User: The target is a low molecular weight phosphatase family protein from Sphingomonadaceae.

Target sequence: MVVPRADLTKIRRLVFVCHGNICRSSYADVLAQDIGLNSASFGLSTTSGLPAHPPVTEVARELNVDLTRHRTTAVGDFQARPDDLMLVMEVRQIARLHSDPRFDGLQIDLLGRYAGVPHLHDPYRLSESYVRTCLKRIDHAVRTLAILVPGTKAS

Starting minibinder: MSVEEILEKALQAVKDGDKKEYLRLIKLASKEIDKEPNKRKEDEFNERLDRLQTYAYIVGKGRFSPQ

The two are predicted to dock like this:
């Protein structure tokens, strides 16, 4: 399956999307905010108000990202904007967002594209080393997007 | 059982359509690799696990996710 590249010229906010909003998209969102980007995140199957997954919080601390402030957002509680870029982790999540009319007309891309990988597999309950590899890929992708999408810089 | 043998069995579980066994085995391999940290073994494990997860994703059309 070929995923078309996003048209980045009108994007004002990066929105990171994963399953639970506790591992992958939580790290992406907090990092993006730390480096001065306009960002948000939500989970496709979660409850709002939960913390990031504790083992991921521990690994993120090694990378100087403090996930303790993160709280999950359920998809039903998320308000999309016309100039959002939805950044999903897995190719089937693109179809999941397309099936939901609240995301009609919004651009959707794979976050892993900006780190040179096809997918960012869910590291939930896998080894600490795999969690670290996943977070480093996300870190690279977010920093690449910071360069490619200057319209997302917060004031 | 070595991490290599566990991952070989996990691959077979994907071929057999056995999601429960696949998930059990990749978590088992993860626990084994964490017991004795070794950078080379961890790098090899991560590469093998990526390939296995990608295969499982394609064959299972997303049904082998660790959720």
């Amino acid at each position: 399956m070929v995923v078309p590249r996003a048209d980045l010229t009108k994007i004002r906010r990066l929105v990171f999307v994963c399953h639970g909003n506790i591992c992958r998209s939580s790290y992406a969102d907090v990092l993006a905010q730390d480096i001065g980007l306009n960002s948000a995140s939500f989970g496709l199957s979660t409850t709002s108000g939960l913390p990031a997954h504790p083992p991921v919080t521990e690994v993120a601390r090694e990378l100087n990202v403090d996930l303790t402030r993160h709280r999950t957002t359920a998809v039903g509680d998320f308000q999309a904007r016309p100039d959002d870029l939805m950044l999903v982790m897995e190719v089937r999540q693109i179809a999941r967002l397309h099936s939901d009319p609240r995301f009609d007309g919004l651009q959707i891309d794979l976050l892993g594209r900006y780190a040179g990988v096809p997918h960012l597999h869910d590291p939930y309950r896998l080894s600490e080393s795999y969690v670290r590899t996943c977070l480093k890929r996300i870190d690279h992708a977010v920093r690449t997007l910071a360069i490619l999408v200057p319209g997302t810089k917060a004031s | 059982m070595s991490v290599e043998e566990i991952l070989e069995k996990a691959l077979q579980a994907v071929k057999d359509g056995d999601k429960k066994e696949y998930l059990r085995l990749i978590k088992l391999a993860s626990k084994e690799i964490d017991k004795e940290p070794n950078k080379r073994k961890e790098d090899e494990f991560n590469e093998r696990l990526d390939r296995l997860q990608t295969y499982a994703y394609i064959v299972g059309k997303g049904r082998f996710s660790p959720q």

All structures and binding effects here are computed, with nothing measured.

What does mutating the binder's K to R at position 31, in helix 2, do?

Advisor: Computed binding stays about level. Neither side chain holds a steady contact with the target, and the starting design remains the incumbent.

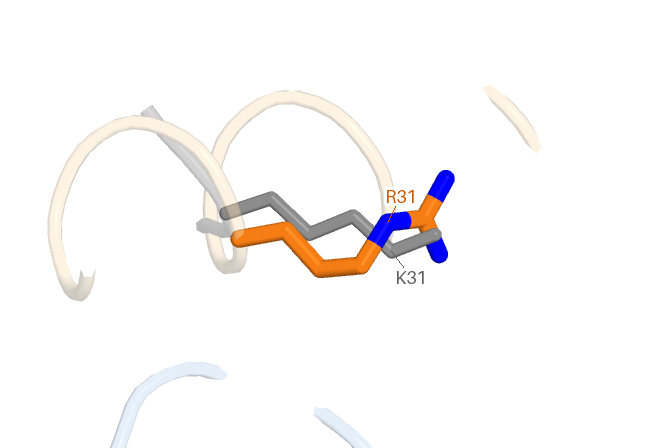
K to R at position 31, with no target residue near enough to draw; close-ups show old side chains gray, new ones orange and target residues blue. In every panel, a dashed line is a polar contact in that particular model; only those that persist from model to model count as bonds in the text.

User: What about L to I at position 49, in helix 3?

Advisor: Predicted affinity increases, making this the incumbent. Both residues rest against the target's Y130, but the binder's D34 gains hydrogen bonds to the target's S129. Isoleucine branches closer to the backbone, which may seat the helices differently.

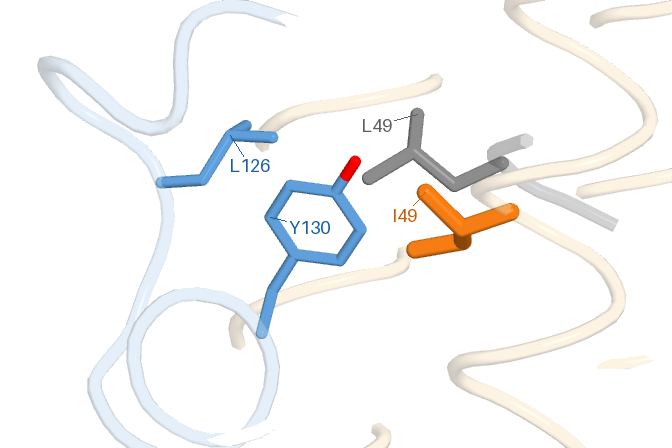
L to I at position 49, with target L126 and Y130.

User: And D to S at position 50, on the same helix?

Advisor: Computed binding drops sharply. Aspartate hydrogen-bonds to the target's Y130 and forms a salt bridge with its R137. Short, neutral serine manages only a hydrogen bond to R137, suggesting that charge and reach matter here.

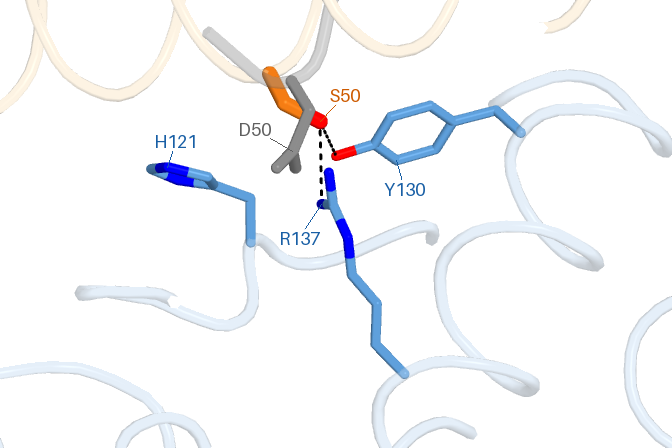
D to S at position 50, with target H121, Y130 and R137.

User: How do K to F at position 27 and E to F at position 47 fare together?

Advisor: The variant is far less likely to bind, by the model, and has no reliable pose. K27 in helix 2 only grazed the target's R125 and L126, as E47 in helix 3 did its R137. Bulky rings may fit these margins poorly, but neither mutation can be singled out.

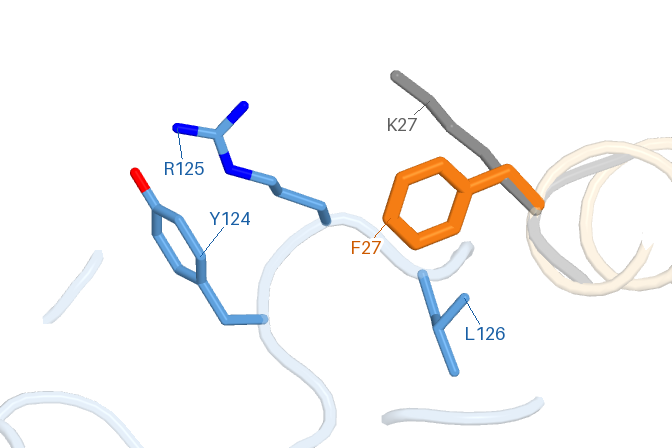
K to F at position 27, overlaid on the earlier pose, with target Y124, R125 and L126.

User: What happens with G to W at position 62, in the loop after helix 3?

Advisor: It is predicted to impair binding greatly. Glycine brushed the target's R92; tryptophan finds no lasting partner, and the binder's Y57 loses contact with the target's H121. The loop may need glycine's flexibility.

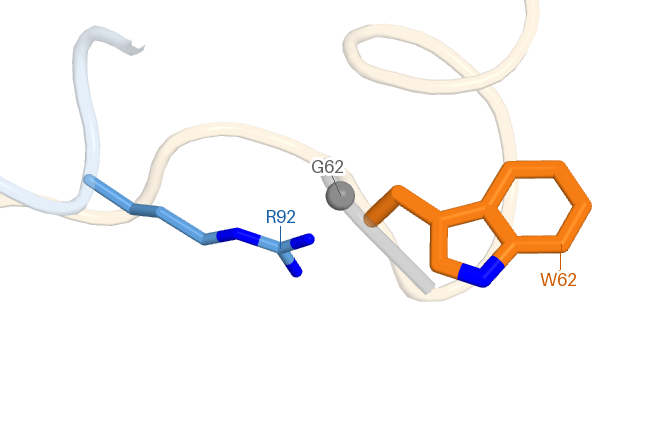
G to W at position 62, with target R92.

User: How about S to L at position 30 with Q to H at position 67?

Advisor: The pair ranks far lower, with no dependable placement. S30 in helix 2 hydrogen-bonded to the target's S127, while terminal Q67 touched its H19 and hydrogen-bonded to its D122. Leucine lacks serine's hydroxyl, though either mutation could be responsible.

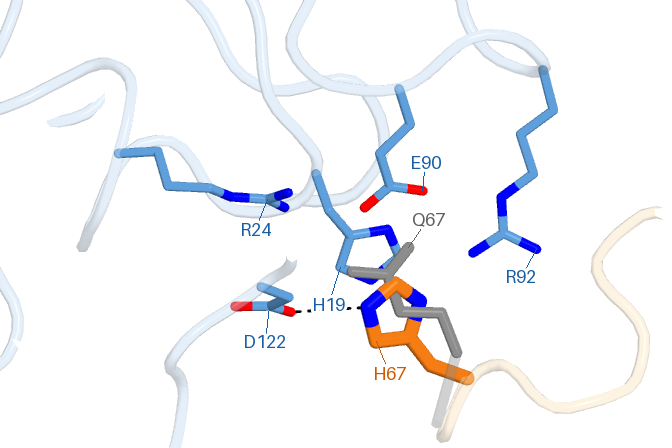
Q to H at position 67, with target H19, E90 and D122.

User: What does Q to R at position 53, in helix 3, do?

Advisor: Computed binding goes up, and this becomes the incumbent. Arginine keeps glutamine's packing against the target's H121 and hydrogen bond to its Y130. It also reaches the backbone of the target's D122, a bond that plausibly explains the gain.

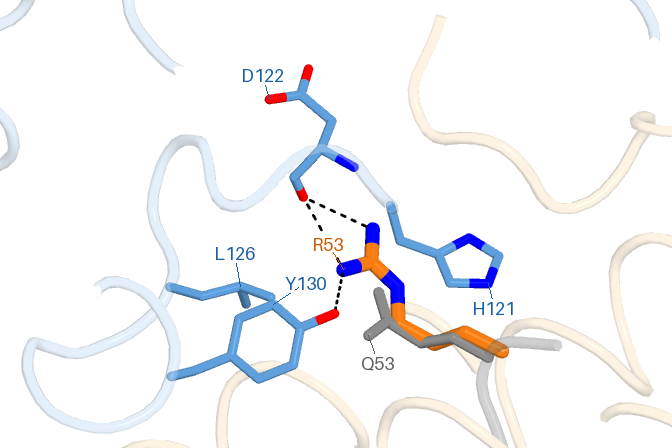
Q to R at position 53, with target H121, D122 and Y130.

User: And I to M at position 49 with R to M at position 53?

Advisor: Predicted affinity decreases. M49 still meets the target's Y130, and M53 lies against its H121, L126 and Y130, but arginine's hydrogen bonds are gone. Nonpolar contact seems a poor substitute, although position 49 may contribute too.

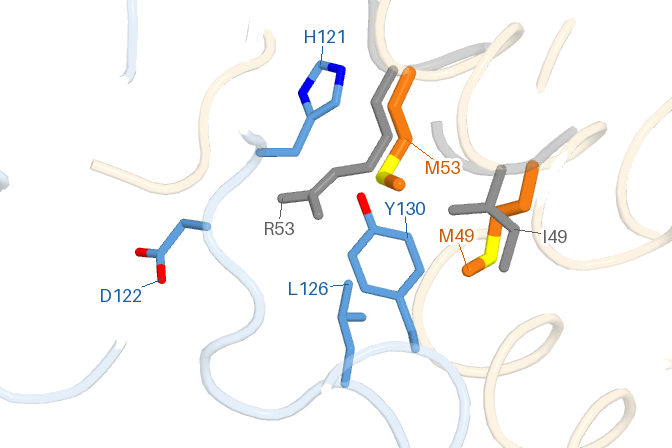
I to M at position 49 and R to M at position 53, with target H121, D122, L126 and Y130.

User: What about K to A at position 27 with K to D at position 61, in the loop?

Advisor: Together they are predicted to improve binding, and both enter the incumbent. Alanine gives up most of lysine's contact with the target's L126. Where K61 had no stable partner, D61 forms a salt bridge and a backbone hydrogen bond with the target's R92. The binder's E42 and D43 also gain salt bridges to the target's R132 and K136, respectively. Better charge matching is a plausible cause, but the mutations share the credit.

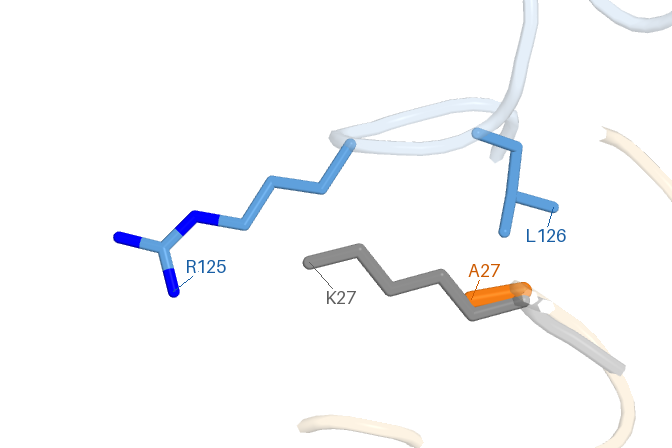
K to A at position 27, with target R125 and L126.

User: How does D to Q at position 34, in helix 2, fare?

Advisor: It ranks lower. Both residues hydrogen-bond to the backbone of the target's E128 and S129, but aspartate also bonds to the side chains of its S127 and S129, which glutamine merely touches. A compact carboxylate appears to suit these serines better.

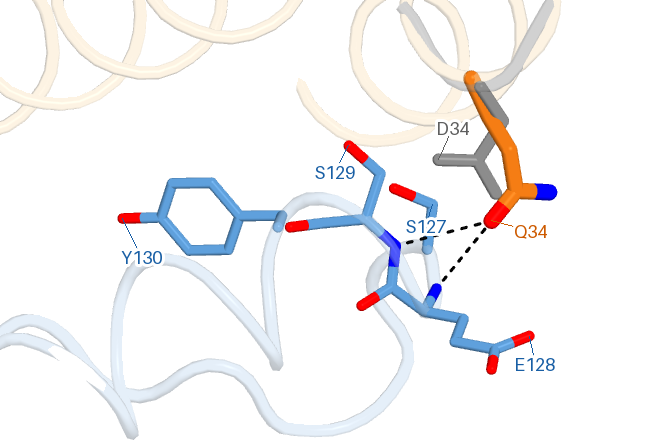
D to Q at position 34, with target S127, E128 and S129.

User: What if K to R at position 31 accompanies D to Q at position 34?

Advisor: Predicted affinity falls steeply, and no convincing pose emerges. The mutations replace D34's hydrogen-bonding carboxylate and a lysine that hardly reached the target's S127. Since R31 alone made little difference earlier, the contacts don't explain the size of this drop.

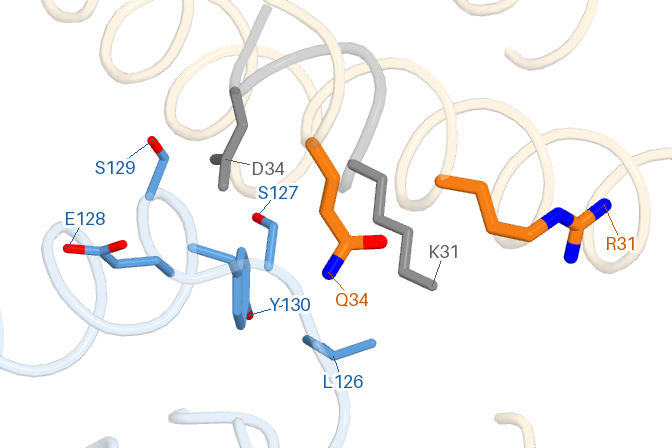
K to R at position 31 and D to Q at position 34, with target S127, E128 and S129.

User: And D to F at position 61?

Advisor: Computed binding goes down a long way. Phenylalanine loses aspartate's bonds to the target's R92 and finds no steady replacement. The salt bridges from the binder's E42 and D43 vanish too, so D61 may help position the whole helix.

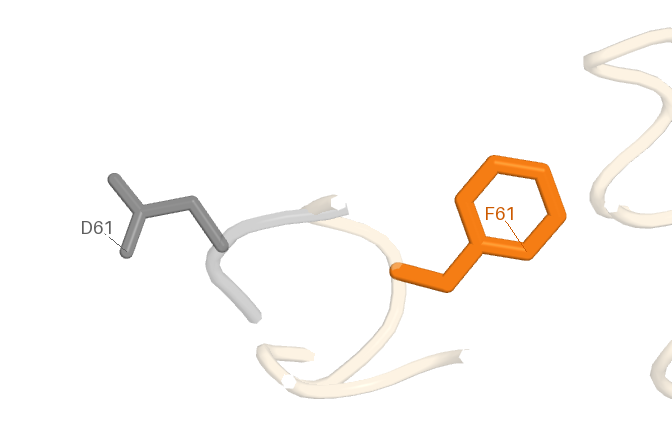
D to F at position 61, with the old binder overlaid on the new pose and no target residue near enough to draw.

User: What about I to L at position 49 with Y to H at position 57, both in helix 3?

Advisor: This variant is less likely to bind, by the model. Leucine still touches the target's Y130. Tyrosine spanned the target's E90, V91, R92, H119 and H121, hydrogen-bonding to the R92 backbone; the smaller histidine loses that bond, along with E90 and V91. Undoing the earlier mutation at 49 may also cost something.

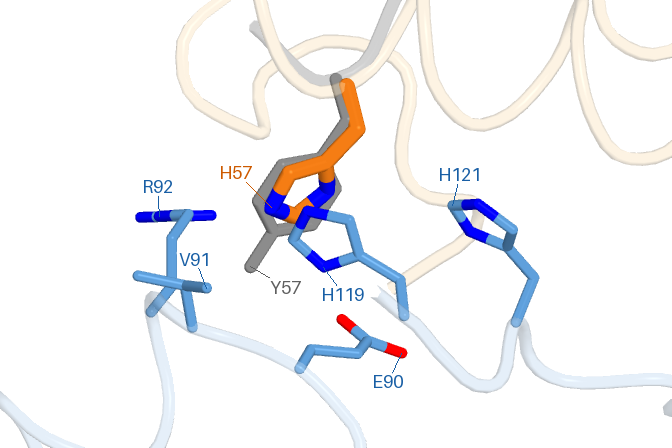
Y to H at position 57, with target E90, V91, R92, H119 and H121.

User: And E to D at position 47 with Y to W at position 57?

Advisor: The combination is predicted to impair binding. D47 gains a salt bridge with the target's R137, which glutamate scarcely reached, but W57 retains only the target's V91 and H119. Losing tyrosine's contacts may outweigh the new bridge.

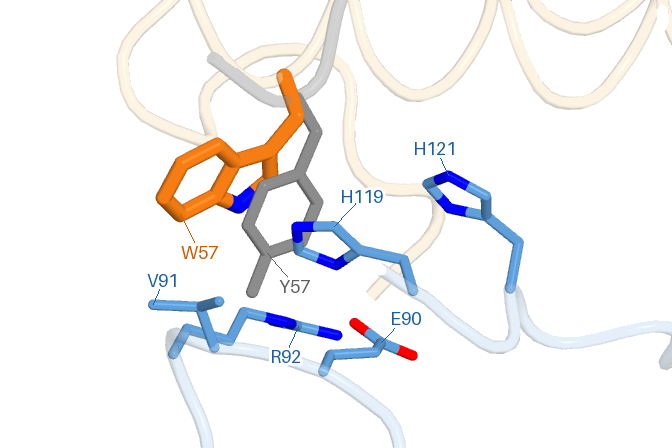
Y to W at position 57, with target E90, V91, R92, H119 and H121.

User: What does Y to F at position 57 do alone?

Advisor: Predicted affinity decreases greatly. Without the hydroxyl, the hydrogen bond to the target's R92 backbone disappears and the ring touches only its H119. Histidine and tryptophan also lacked that bond, suggesting that it holds the ring in place.

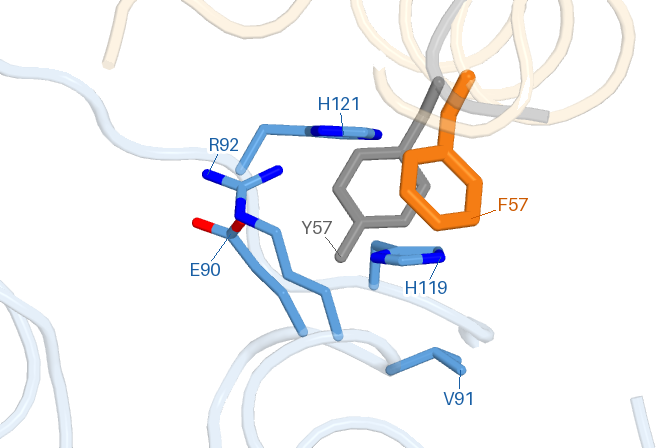
Y to F at position 57, with target E90, V91, R92, H119 and H121.

User: How about N to Q at position 46, in helix 3?

Advisor: It ranks much lower, and the model cannot place it confidently. Asparagine sat against the target's Y130 and hydrogen-bonded to its T133 and S129 backbone. Glutamine's extra carbon probably puts the same amide out of position.

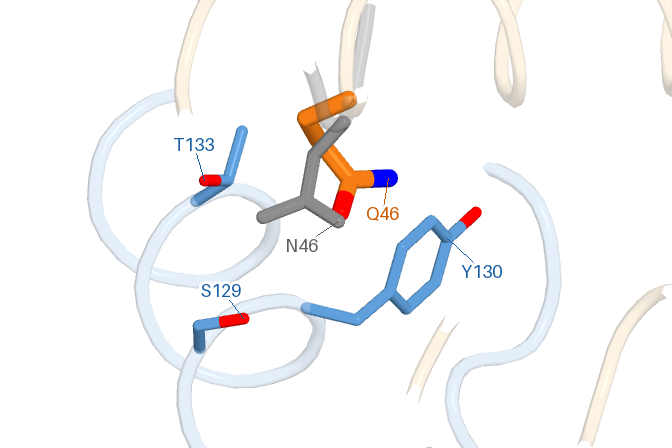
N to Q at position 46, overlaid on the earlier pose, with target S129, Y130 and T133.

User: And K to R at position 31 with I to N at position 58, in helix 3?

Advisor: Computed binding is essentially unchanged, so the incumbent stays. Either residue at 31 just brushes the target's S127, and N58 skims its H119 where isoleucine had no regular contact. Both positions look peripheral.

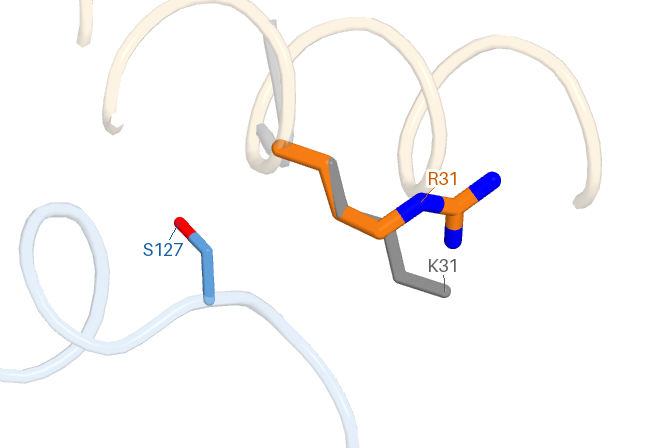
K to R at position 31, with target S127.

User: Which design comes out best, and what does this target want?

Advisor: The best carries L to I at position 49, Q to R at position 53, K to A at position 27 and K to D at position 61. It ranks far higher than the start, with a confidently predicted interface.

Final sequence: MSVEEILEKALQAVKDGDKKEYLRLIALASKEIDKEPNKRKEDEFNERIDRLRTYAYIVGDGRFSPQ

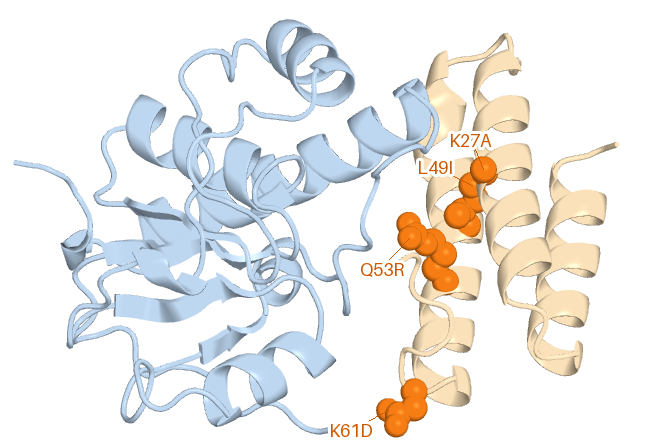
The final complex, with the target pale blue, the binder pale orange and side chains that differ from the start as orange spheres.

The predictions favor acidic binder residues facing the target's positive charges: D50 at R137 and D61 at R92, supported by E42 at R132 and D43 at K136. Around the target's Y130, they favor branched, nonpolar I49 and a long hydrogen-bond donor, R53, which reaches the target's D122 backbone. Binder position 57 needs tyrosine, with its ring against the target's H119 and H121 and its hydroxyl toward the R92 backbone. Short polar side chains at binder S30, D34 and N46 suit the target's stretch from S127 to T133.

Binder positions 31 and 58 look more tolerant, and alanine suffices at 27. The predictions argue against lengthening D34 or N46, removing the charge at 50 or 61, stripping hydrogen-bonding groups from 53 or 57, and placing bulky aromatics at loop positions 61 and 62.